# Side-chain swaps in a minibinder against an FMN-binding protein

The starting design was a 71-residue minibinder of three helices and three strands, modelled against an FMN-binding protein from Gammaproteobacteria. All structures and effects described here were predicted by computation, and none was measured in an experiment.

Target sequence: MFYSTFFTLLASALPAMAVTYMEPATFIAGSFTEEPAAQVVWLGKEEQQVAKEILGHPYQGLRVRYWTSGDKTAWILDEIGKEKPITTGIVVSDTGVERVTILAFRESRGGEVRHPFFTAQFAGVSLDDNLRLNESIDGISGATMSVSAVSNVTRLALYLHSKVRRSGQYAASR

Starting design: MEEIPEELAEKARELAKEAAEKGFRFYPTISGNLILIDKKNGDYNDYYKLDLELLKQLGIDVEELIKKLSQ

The predicted pose of the binder on its target:
């Protein structure tokens, strides 16, 4: 793969500390019983405003790719923990979060967010009317920024799920 | 393949051009995004998510962009 070869050559100029725990294809295949459809959602003014409220900073991206089958969507989202991006996979259904999986982590501290004692807490969680999770999530001492990053992209995925489910259902019925 | 709104296409081109000029710290991620960071004091001041597939669809040479960021 050209991208992988190019990245390897450039990695000699970058910290060699990034760890990929699960490839996107593996995450997506494991998230659906039937082959999902790849889709995008464009973030207009309304979506950008909500994303900013959720993240505490502008999203600064134009669209988000997702995968869908039935009432389920899967999201792969990047968010800075302390200094570097955490890549998180989130599966959402109409009943809430199904699964949170850390796909890649690039820092020396905070990787504890990968463990099931943290990620399993999101199962069954949804957003309330104030864009907050409807359940408390116990944090991890020494990993506050990573906990926040993962929690916030999970909130973003829940928001985007409800957005595309409403629009997609109406668009598909035409 | 979806149609790209012209306003967003122009914004994507502007972000890619700015990225090549400013020399931000960058991370191509497995999500398909290029994350650009200008983080001078430990706070998020500016970071951007450039969708690499969108840039390719717009005719931007993603490999050349990454090469310039690595200089």
């Amino acid at each position: 793969m050209f991208y992988s070869t190019f990245f390897t050559l450039l990695a000699s100029a970058l910290p060699a500390m990034a760890v990929t725990y699960m490839e996107p294809a593996t995450f997506i295949a494991g998230s659906f019983t039937e082959e999902p459809a790849a889709q995008v959602v464009w973030l207009g003014k309304e979506e950008q405003q909500v994303a900013k409220e959720i993240l505490g900073h502008p999203y600064q991206g134009l669209r988000v790719r997702y995968w869908t089958s039935g009432d389920k969507t899967a999201w792969i989202l990047d968010e800075i923990g302390k200094e570097k991006p955490i890549t998180t996979g989130i599966v959402v259904s109409d009943t809430g979060v199904e699964r949170v999986t850390i796909l890649a982590f690039r820092e020396s501290r905070g990787g504890e967010v990968r463990h099931p004692f943290f990620t399993a807490q999101f199962a069954g969680v949804s957003l309330d009317d104030n864009l907050r999770l409807n359940e408390s999530i116990d944090g991890i001492s020494g990993a506050t920024m990573s906990v926040s990053a993962v929690s916030n992209v999970t909130r973003l995925a829940l928001y985007l799920h409800s957005k595309v489910r409403r629009s997609g259902q109406y668009a598909a019925s035409r | 393949m979806e149609e790209i709104p012209e306003e967003l296409a122009e914004k994507a081109r502007e972000l890619a051009k700015e990225a090549a000029e400013k020399g931000f710290r960058f991370y191509p991620t497995i999500s398909g995004n290029l994350i650009l960071i200008d983080k001078k004091n430990g706070d998020y001041n500016d970071y951007y998510k450039l969708d690499l597939e969108l840039l390719k669809q717009l005719g931007i040479d993603v490999e050349e962009l990454i090469k310039k960021l690595s200089q």

Binder Ile4, Pro5, Leu8 and Leu54 gathered around target Trp42, and binder Asp51 formed a salt bridge with target Arg63. The binder's third strand ran beside the target loop from His57 to Gln60. Binder Thr29 and Ser31 hydrogen-bonded to target Asp78, while binder Tyr27, Ile35 and Ile37 lay against the target segment from Ile80 to Pro85.

Each step was applied to the working design, meaning the best design up to that point, and was compared with it.

## Around target Trp42 and Arg63

Step 1 swapped binder Ile4 to Arg, Lys39 to Phe and Ile66 to Arg, and predicted binding was greatly reduced. The variant could not be placed reliably on the target. Ile4 had rested on target Trp42, Lys39 had grazed target Glu83, and Ile66, in the third helix, had made no stable target contact. Putting charges at two hydrophobic positions may have disturbed the interface or the fold, but the three effects could not be separated.

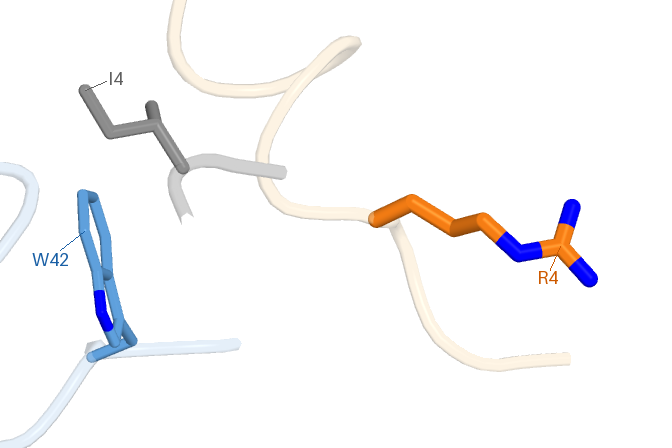
Ile4 to Arg near target Trp42, with the variant overlaid on the earlier pose (old side chain gray, new one orange, target residues blue). Dashes in these pictures mark polar contacts in a single prediction; the text goes by what most predictions agree on, which may be fewer bonds.

Step 2, Gln57 to His in the binder's second helix, left predicted binding essentially unchanged. The glutamine had hydrogen-bonded to target Arg63, whereas the histidine found no lasting partner, suggesting that this bond contributed little. The swap was not kept.

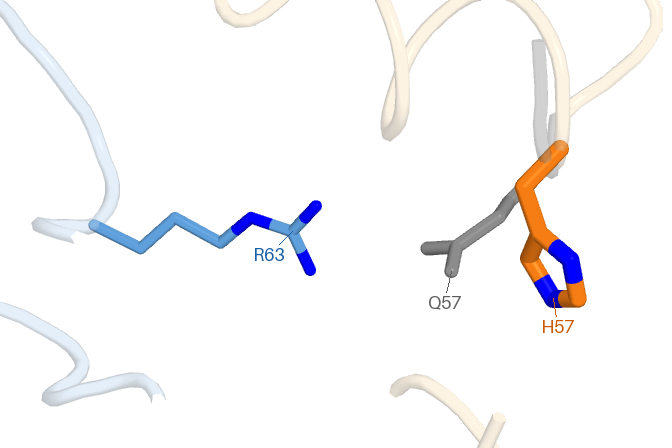
Gln57 to His beside target Arg63.

Step 3 changed Leu8 to Tyr in the binder's first helix, with a strongly positive predicted effect. Leucine had reached only target Trp42. Tyrosine kept that contact, extended to target Leu43 and Leu62, and hydrogen-bonded to the backbone of target Gly44. A larger ring with a polar tip evidently suited a hydrophobic patch edged by backbone, even though binder Leu54 lost touch with target Leu62. Tyr8 entered the working design.

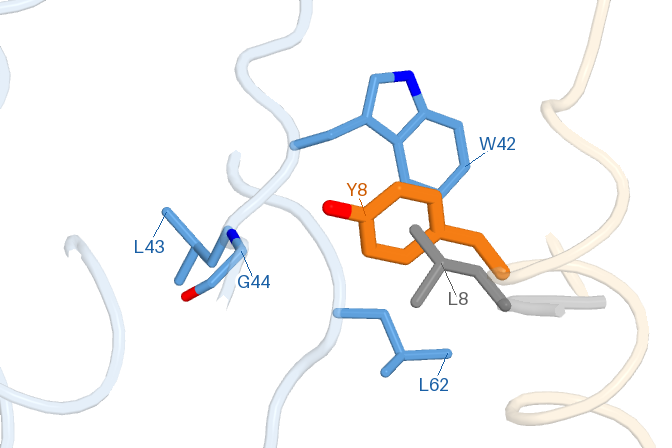
Leu8 to Tyr among target Trp42, Leu43, Gly44 and Leu62.

## Target Asp78, the His57 loop and the Trp42 patch

Step 4 combined binder Pro5 to Gly, Ser31 to Asn and Glu53 to Asp, and was far inferior by the score. No dependable binding geometry emerged. Pro5 had lain against target Trp42, Ser31 had hydrogen-bonded to target Asp78 and, through its backbone, to target Arg65, and Glu53 had been peripheral. A looser N-terminal loop or crowding at position 31 could each have contributed.

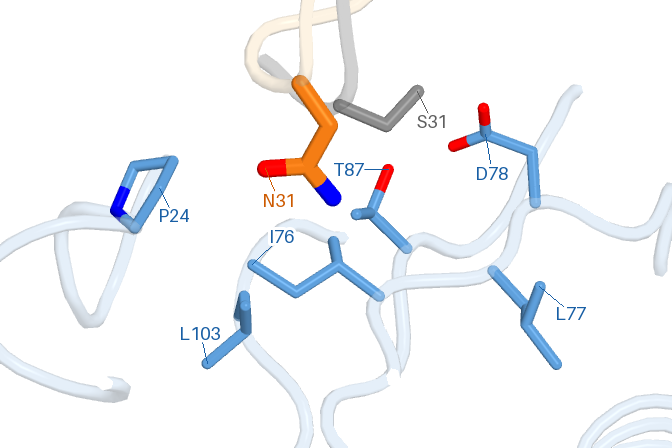
Ser31 to Asn, overlaid on the earlier pose, with target Pro24, Ile76, Asp78, Thr87 and Leu103.

In step 5, Tyr47 to Lys and Lys49 to Glu in the binder's third strand reduced predicted binding. Lys47 stayed against target His57 and added a salt bridge to target Glu79. Glu49 hydrogen-bonded to target Tyr59 but lacked the lysine's contact with target Gly61, and binder Gln57 lost its bond to target Arg63. Charged groups must shed water to pair up, and the new interactions may not have repaid that cost.

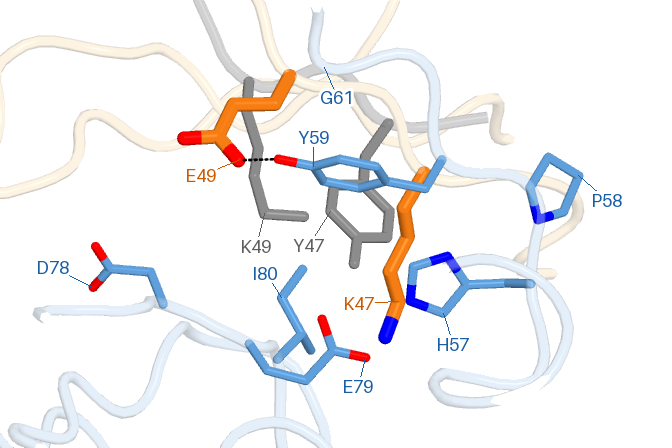
Tyr47 to Lys and Lys49 to Glu facing target His57, Tyr59, Gly61 and Glu79.

The predicted effect of step 6, binder Tyr8 to Phe, Arg25 to Phe and Tyr48 to Lys, was strongly negative. Phe8 covered the same patch as tyrosine but, having no hydroxyl, could not bond to target Gly44. Position 25 lost a glancing contact with target Glu83, and position 48 remained marginal to target Gln60. The missing hydrogen bond was a plausible cause, although the other swaps could have affected the binder's own strands.

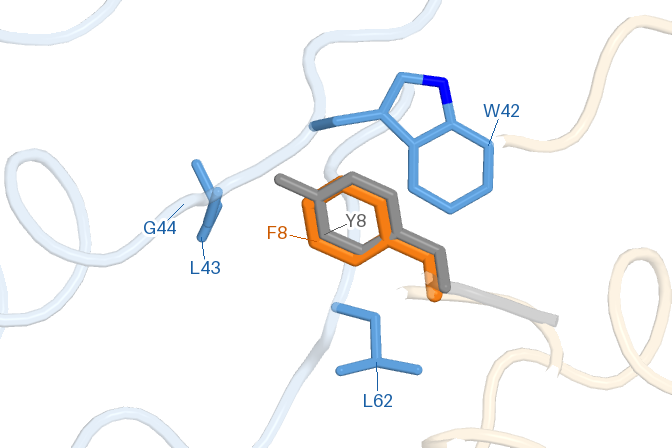
Tyr8 to Phe with target Trp42, Leu43, Gly44 and Leu62.

## The target segment from Ile80 to Pro85

Step 7 swapped Tyr27 to Asp and Ile37 to His in the binder's first and second strands, and predicted binding improved. Where tyrosine had simply leaned on target Lys84, aspartate formed a salt bridge, while still touching target Pro85. His37 retained the contact with target Ile80 and reached target Glu83, hydrogen-bonding to its backbone. Binder Lys39 also gained a bond to the backbone of target Gly81. This charged loop appeared to favor polar partners, and both swaps were carried forward.

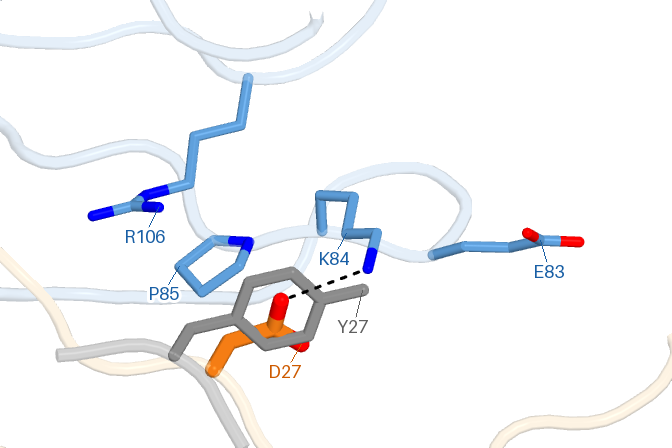
Tyr27 to Asp near target Glu83, Lys84, Pro85 and Arg106.

Step 8, which reverted binder His37 to Ile and changed Tyr44 to Asp, was inferior by the score. Neither new residue held a stable target contact. The bonds to the backbones of target Glu83 and Gly81 disappeared, as did the packing that Tyr44 had offered from its loop to target His57 and Ile80. Either swap could have accounted for the decline.

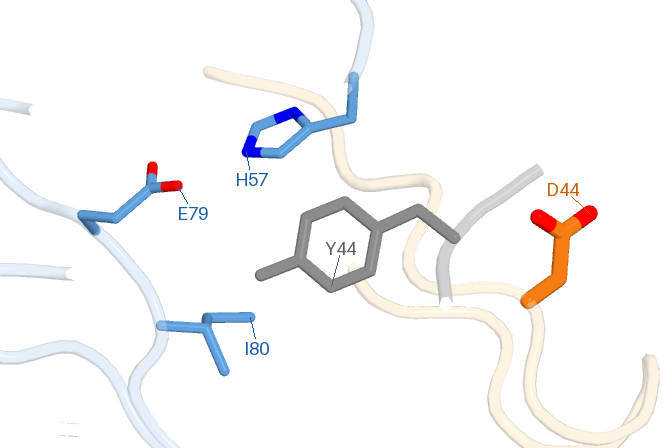
Tyr44 to Asp with target His57, Glu79 and Ile80.

## Target Trp42 and the Asp78 region

Predicted binding fell sharply in step 9, with binder Tyr8 to Val and Ser31 to Arg. The modelled complex was too uncertain for contacts to be assigned. Valine was probably too short to span target Trp42, Leu43 and Leu62, and its side chain could not bond to target Gly44. Arginine, although opposite in charge to target Asp78, may have been too bulky for the serine's site.

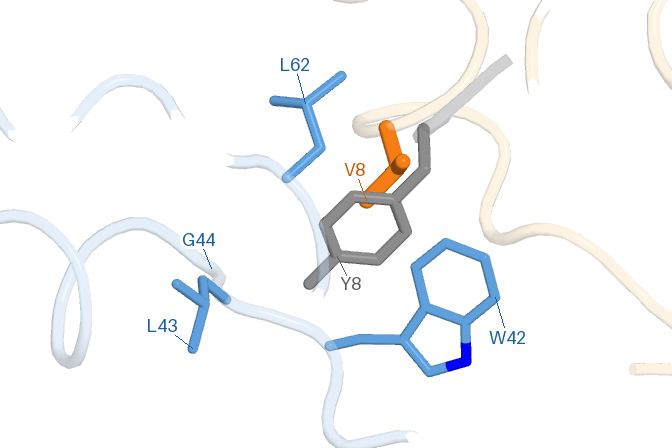
Tyr8 to Val beside target Trp42, Leu43, Gly44 and Leu62.

Step 10 made a single swap in the binder's second strand, Asn33 to Lys, and its predicted effect was strongly negative. Asparagine had hydrogen-bonded to target Asp78, whereas lysine only brushed target Tyr59, Arg63 and Asp78. Binder His37 and Lys39 also lost their bonds to the target backbone. A long cationic side chain close to target Arg63 may have shifted the binder, despite the acid nearby.

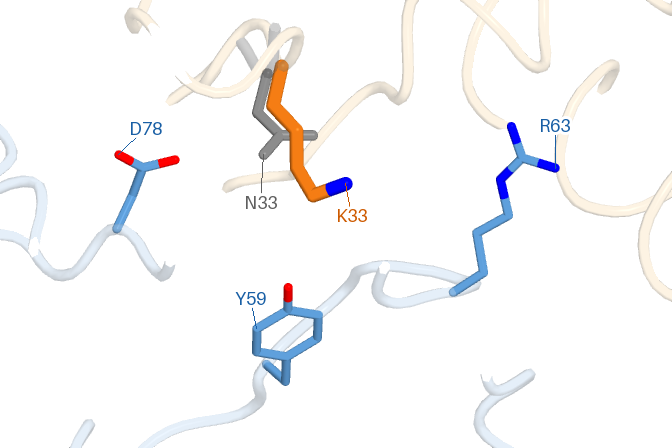
Asn33 to Lys among target Tyr59, Arg63 and Asp78.

With Thr29 to Ser in the binder's first strand, step 11 was about level by the score. Serine kept the hydrogen bond to target Asp78 and added one to target Thr87, but gave up threonine's packing against target Asp78 and Pro85. Elsewhere, binder Tyr47 gained contacts and binder Asn33 lost its bond. Gains and losses seemed to cancel, and Thr29 stayed.

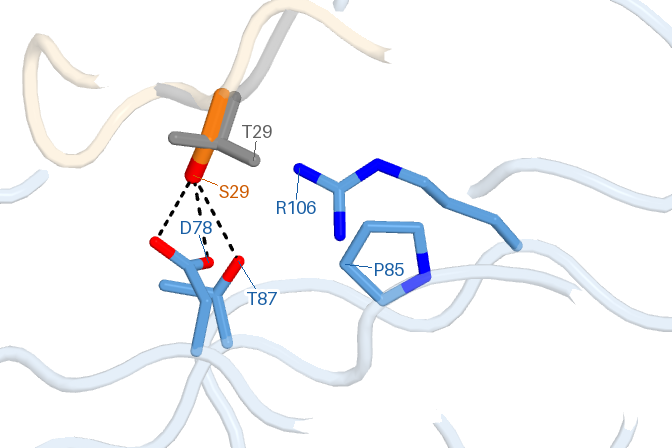
Thr29 to Ser with target Asp78, Pro85, Thr87 and Arg106.

## Near target Gly81, Glu83 and Arg63

Step 12 changed the binder loop residue Lys39 to Gln, which reduced predicted binding. Lysine had lain along target Ile80 and bonded to the backbone of target Gly81, and glutamine did neither. Binder Asn33 and His37 lost their hydrogen bonds to the target as well. The position probably benefited from lysine's long aliphatic stem and terminal donor.

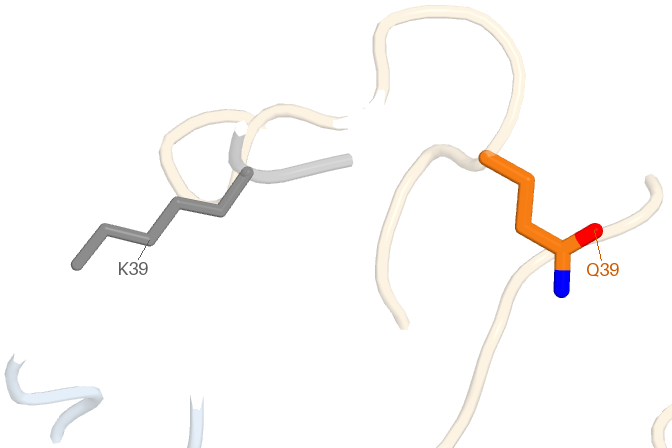
Lys39 to Gln, with the old binder overlaid on the new pose and no target residue near enough to draw.

Step 13 paired binder Leu15 to Tyr with Asp51 to Ser, and the predicted effect was negative. In the first helix, Tyr15 kept leucine's contact with target Leu62, reached target Gln60 and hydrogen-bonded to target Gln48. Ser51, in the third strand, could not maintain the salt bridge to target Arg63, and binder His37 again lost its hydrogen bond. Losing the charge pair may have outweighed the added contacts, though neither swap was tried alone.

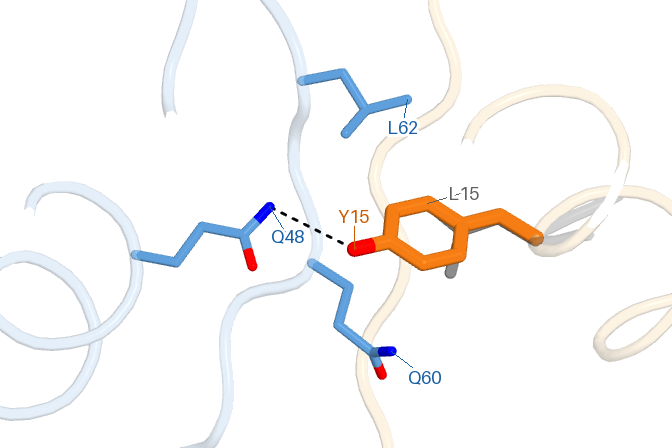
Leu15 to Tyr near target Gln48, Gln60 and Leu62.

Binder His37 to Val, the only swap in step 14, greatly reduced predicted binding. Valine scarcely reached target Ile80 and made no contact with target Glu83, and the neighboring bond from binder Lys39 to target Gly81 vanished. In agreement with the isoleucine variants, this suggested that a hydrogen-bonding ring served this position better than a branched aliphatic group.

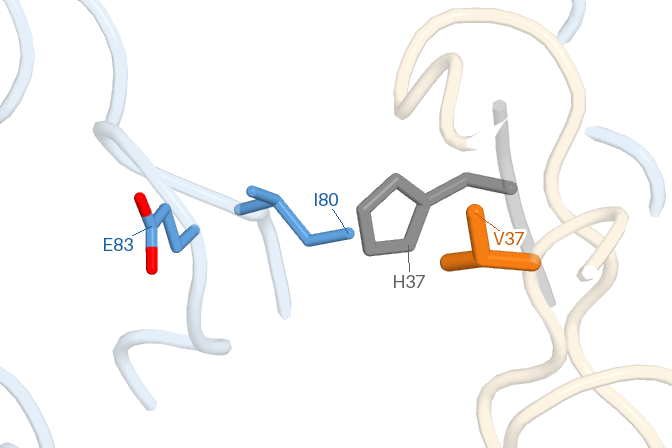
His37 to Val beside target Ile80 and Glu83.

## The target loop from His57 to Gly61

Step 15 swapped binder Tyr8 to Leu, Ser31 to Thr and Lys49 to His, and proved far inferior by the score. Leu8 once more touched only target Trp42. Thr31 kept the bond to target Asp78 and added packing on target Ile76. His49 stayed on target Tyr59, left target Gly61 and paired backbone to backbone with target Gln60. Given step 3, removing Tyr8 probably explained much of the decline, although binder Asn33 and His37 also lost hydrogen bonds.

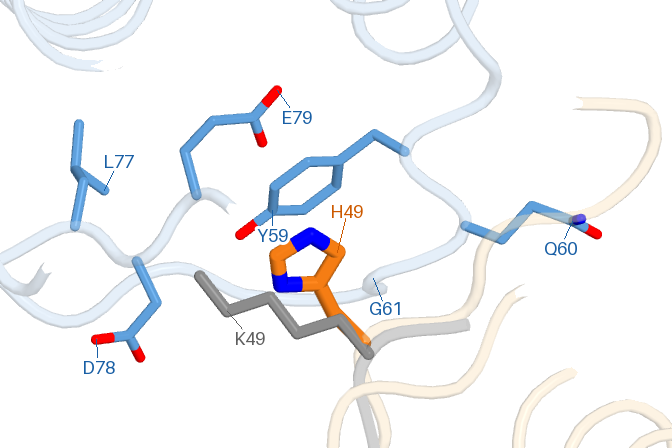
Lys49 to His with target Tyr59, Gln60, Gly61, Asp78 and Glu79.

Step 16 swapped binder Glu3 to Phe, Tyr47 to Thr and Lys49 to Val, and was superior by the score. Thr47 gave up tyrosine's packing on target Pro58 and Tyr59 but hydrogen-bonded to target His57, while Val49 remained against target Tyr59. Both formed backbone-to-backbone hydrogen bonds with target Gln60. Beta-branched residues favor extended strands, which may have steadied this pairing.

Phe3, in the N-terminal loop, only grazed target Trp42, but adjacent binder Glu2 gained salt bridges to target Arg63 and Arg65. Binder Tyr44 also bonded to target Glu79, whereas binder Asn33 lost its bond to target Asp78. No single swap could be credited, and all three were kept.

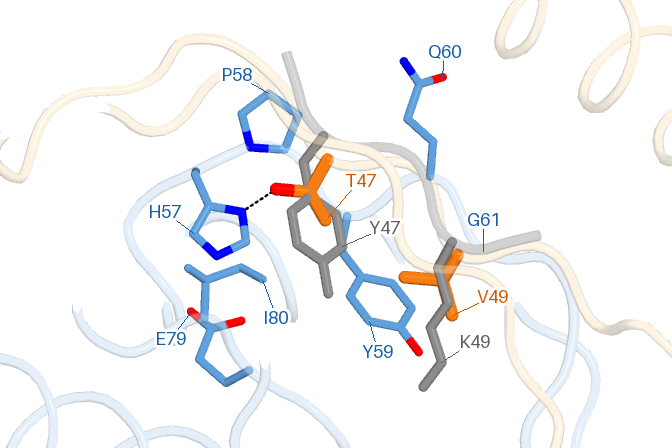
Tyr47 to Thr and Lys49 to Val along target His57 to Gly61, with target Glu79 and Ile80.

## The whole interface

The design from step 16 was the best overall and far superior to the start by the score. It carried Glu3 to Phe, Leu8 to Tyr, Tyr27 to Asp, Ile37 to His, Tyr47 to Thr and Lys49 to Val.

Final design: MEFIPEEYAEKARELAKEAAEKGFRFDPTISGNLILHDKKNGDYNDTYVLDLELLKQLGIDVEELIKKLSQ

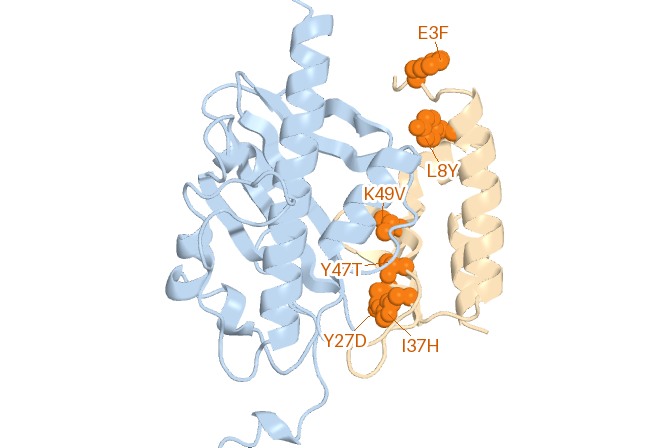
The final complex, with the target pale blue, the binder pale orange and side chains that differ from the start as orange spheres.

The predictions most clearly favored tyrosine at binder position 8, covering target Trp42, Leu43 and Leu62 while bonding to the backbone of target Gly44. Along target Ile80 to Pro85, they favored binder His37 and Lys39, which both packed and bonded to the backbone, together with an acid at binder position 27 facing target Lys84. Target Asp78 was suited by small, neutral hydrogen-bonding residues: threonine or serine at binder position 29, serine at 31 and asparagine at 33. Less certain, because they rested on combined swaps, were preferences for beta-branched residues at binder positions 47 and 49, tyrosine at 44, an acid at 51 opposite target Arg63, and nonpolar residues at 4 and 5.

The predictions disfavored leucine at binder position 8, lysine at 33, valine at 37 and glutamine at 39. Combinations containing phenylalanine or valine at 8, or asparagine or arginine at 31, also fared poorly. A nearby opposite charge did not by itself make a swap favorable, and the best-supported side chains were those that both lay against the target and hydrogen-bonded to its backbone.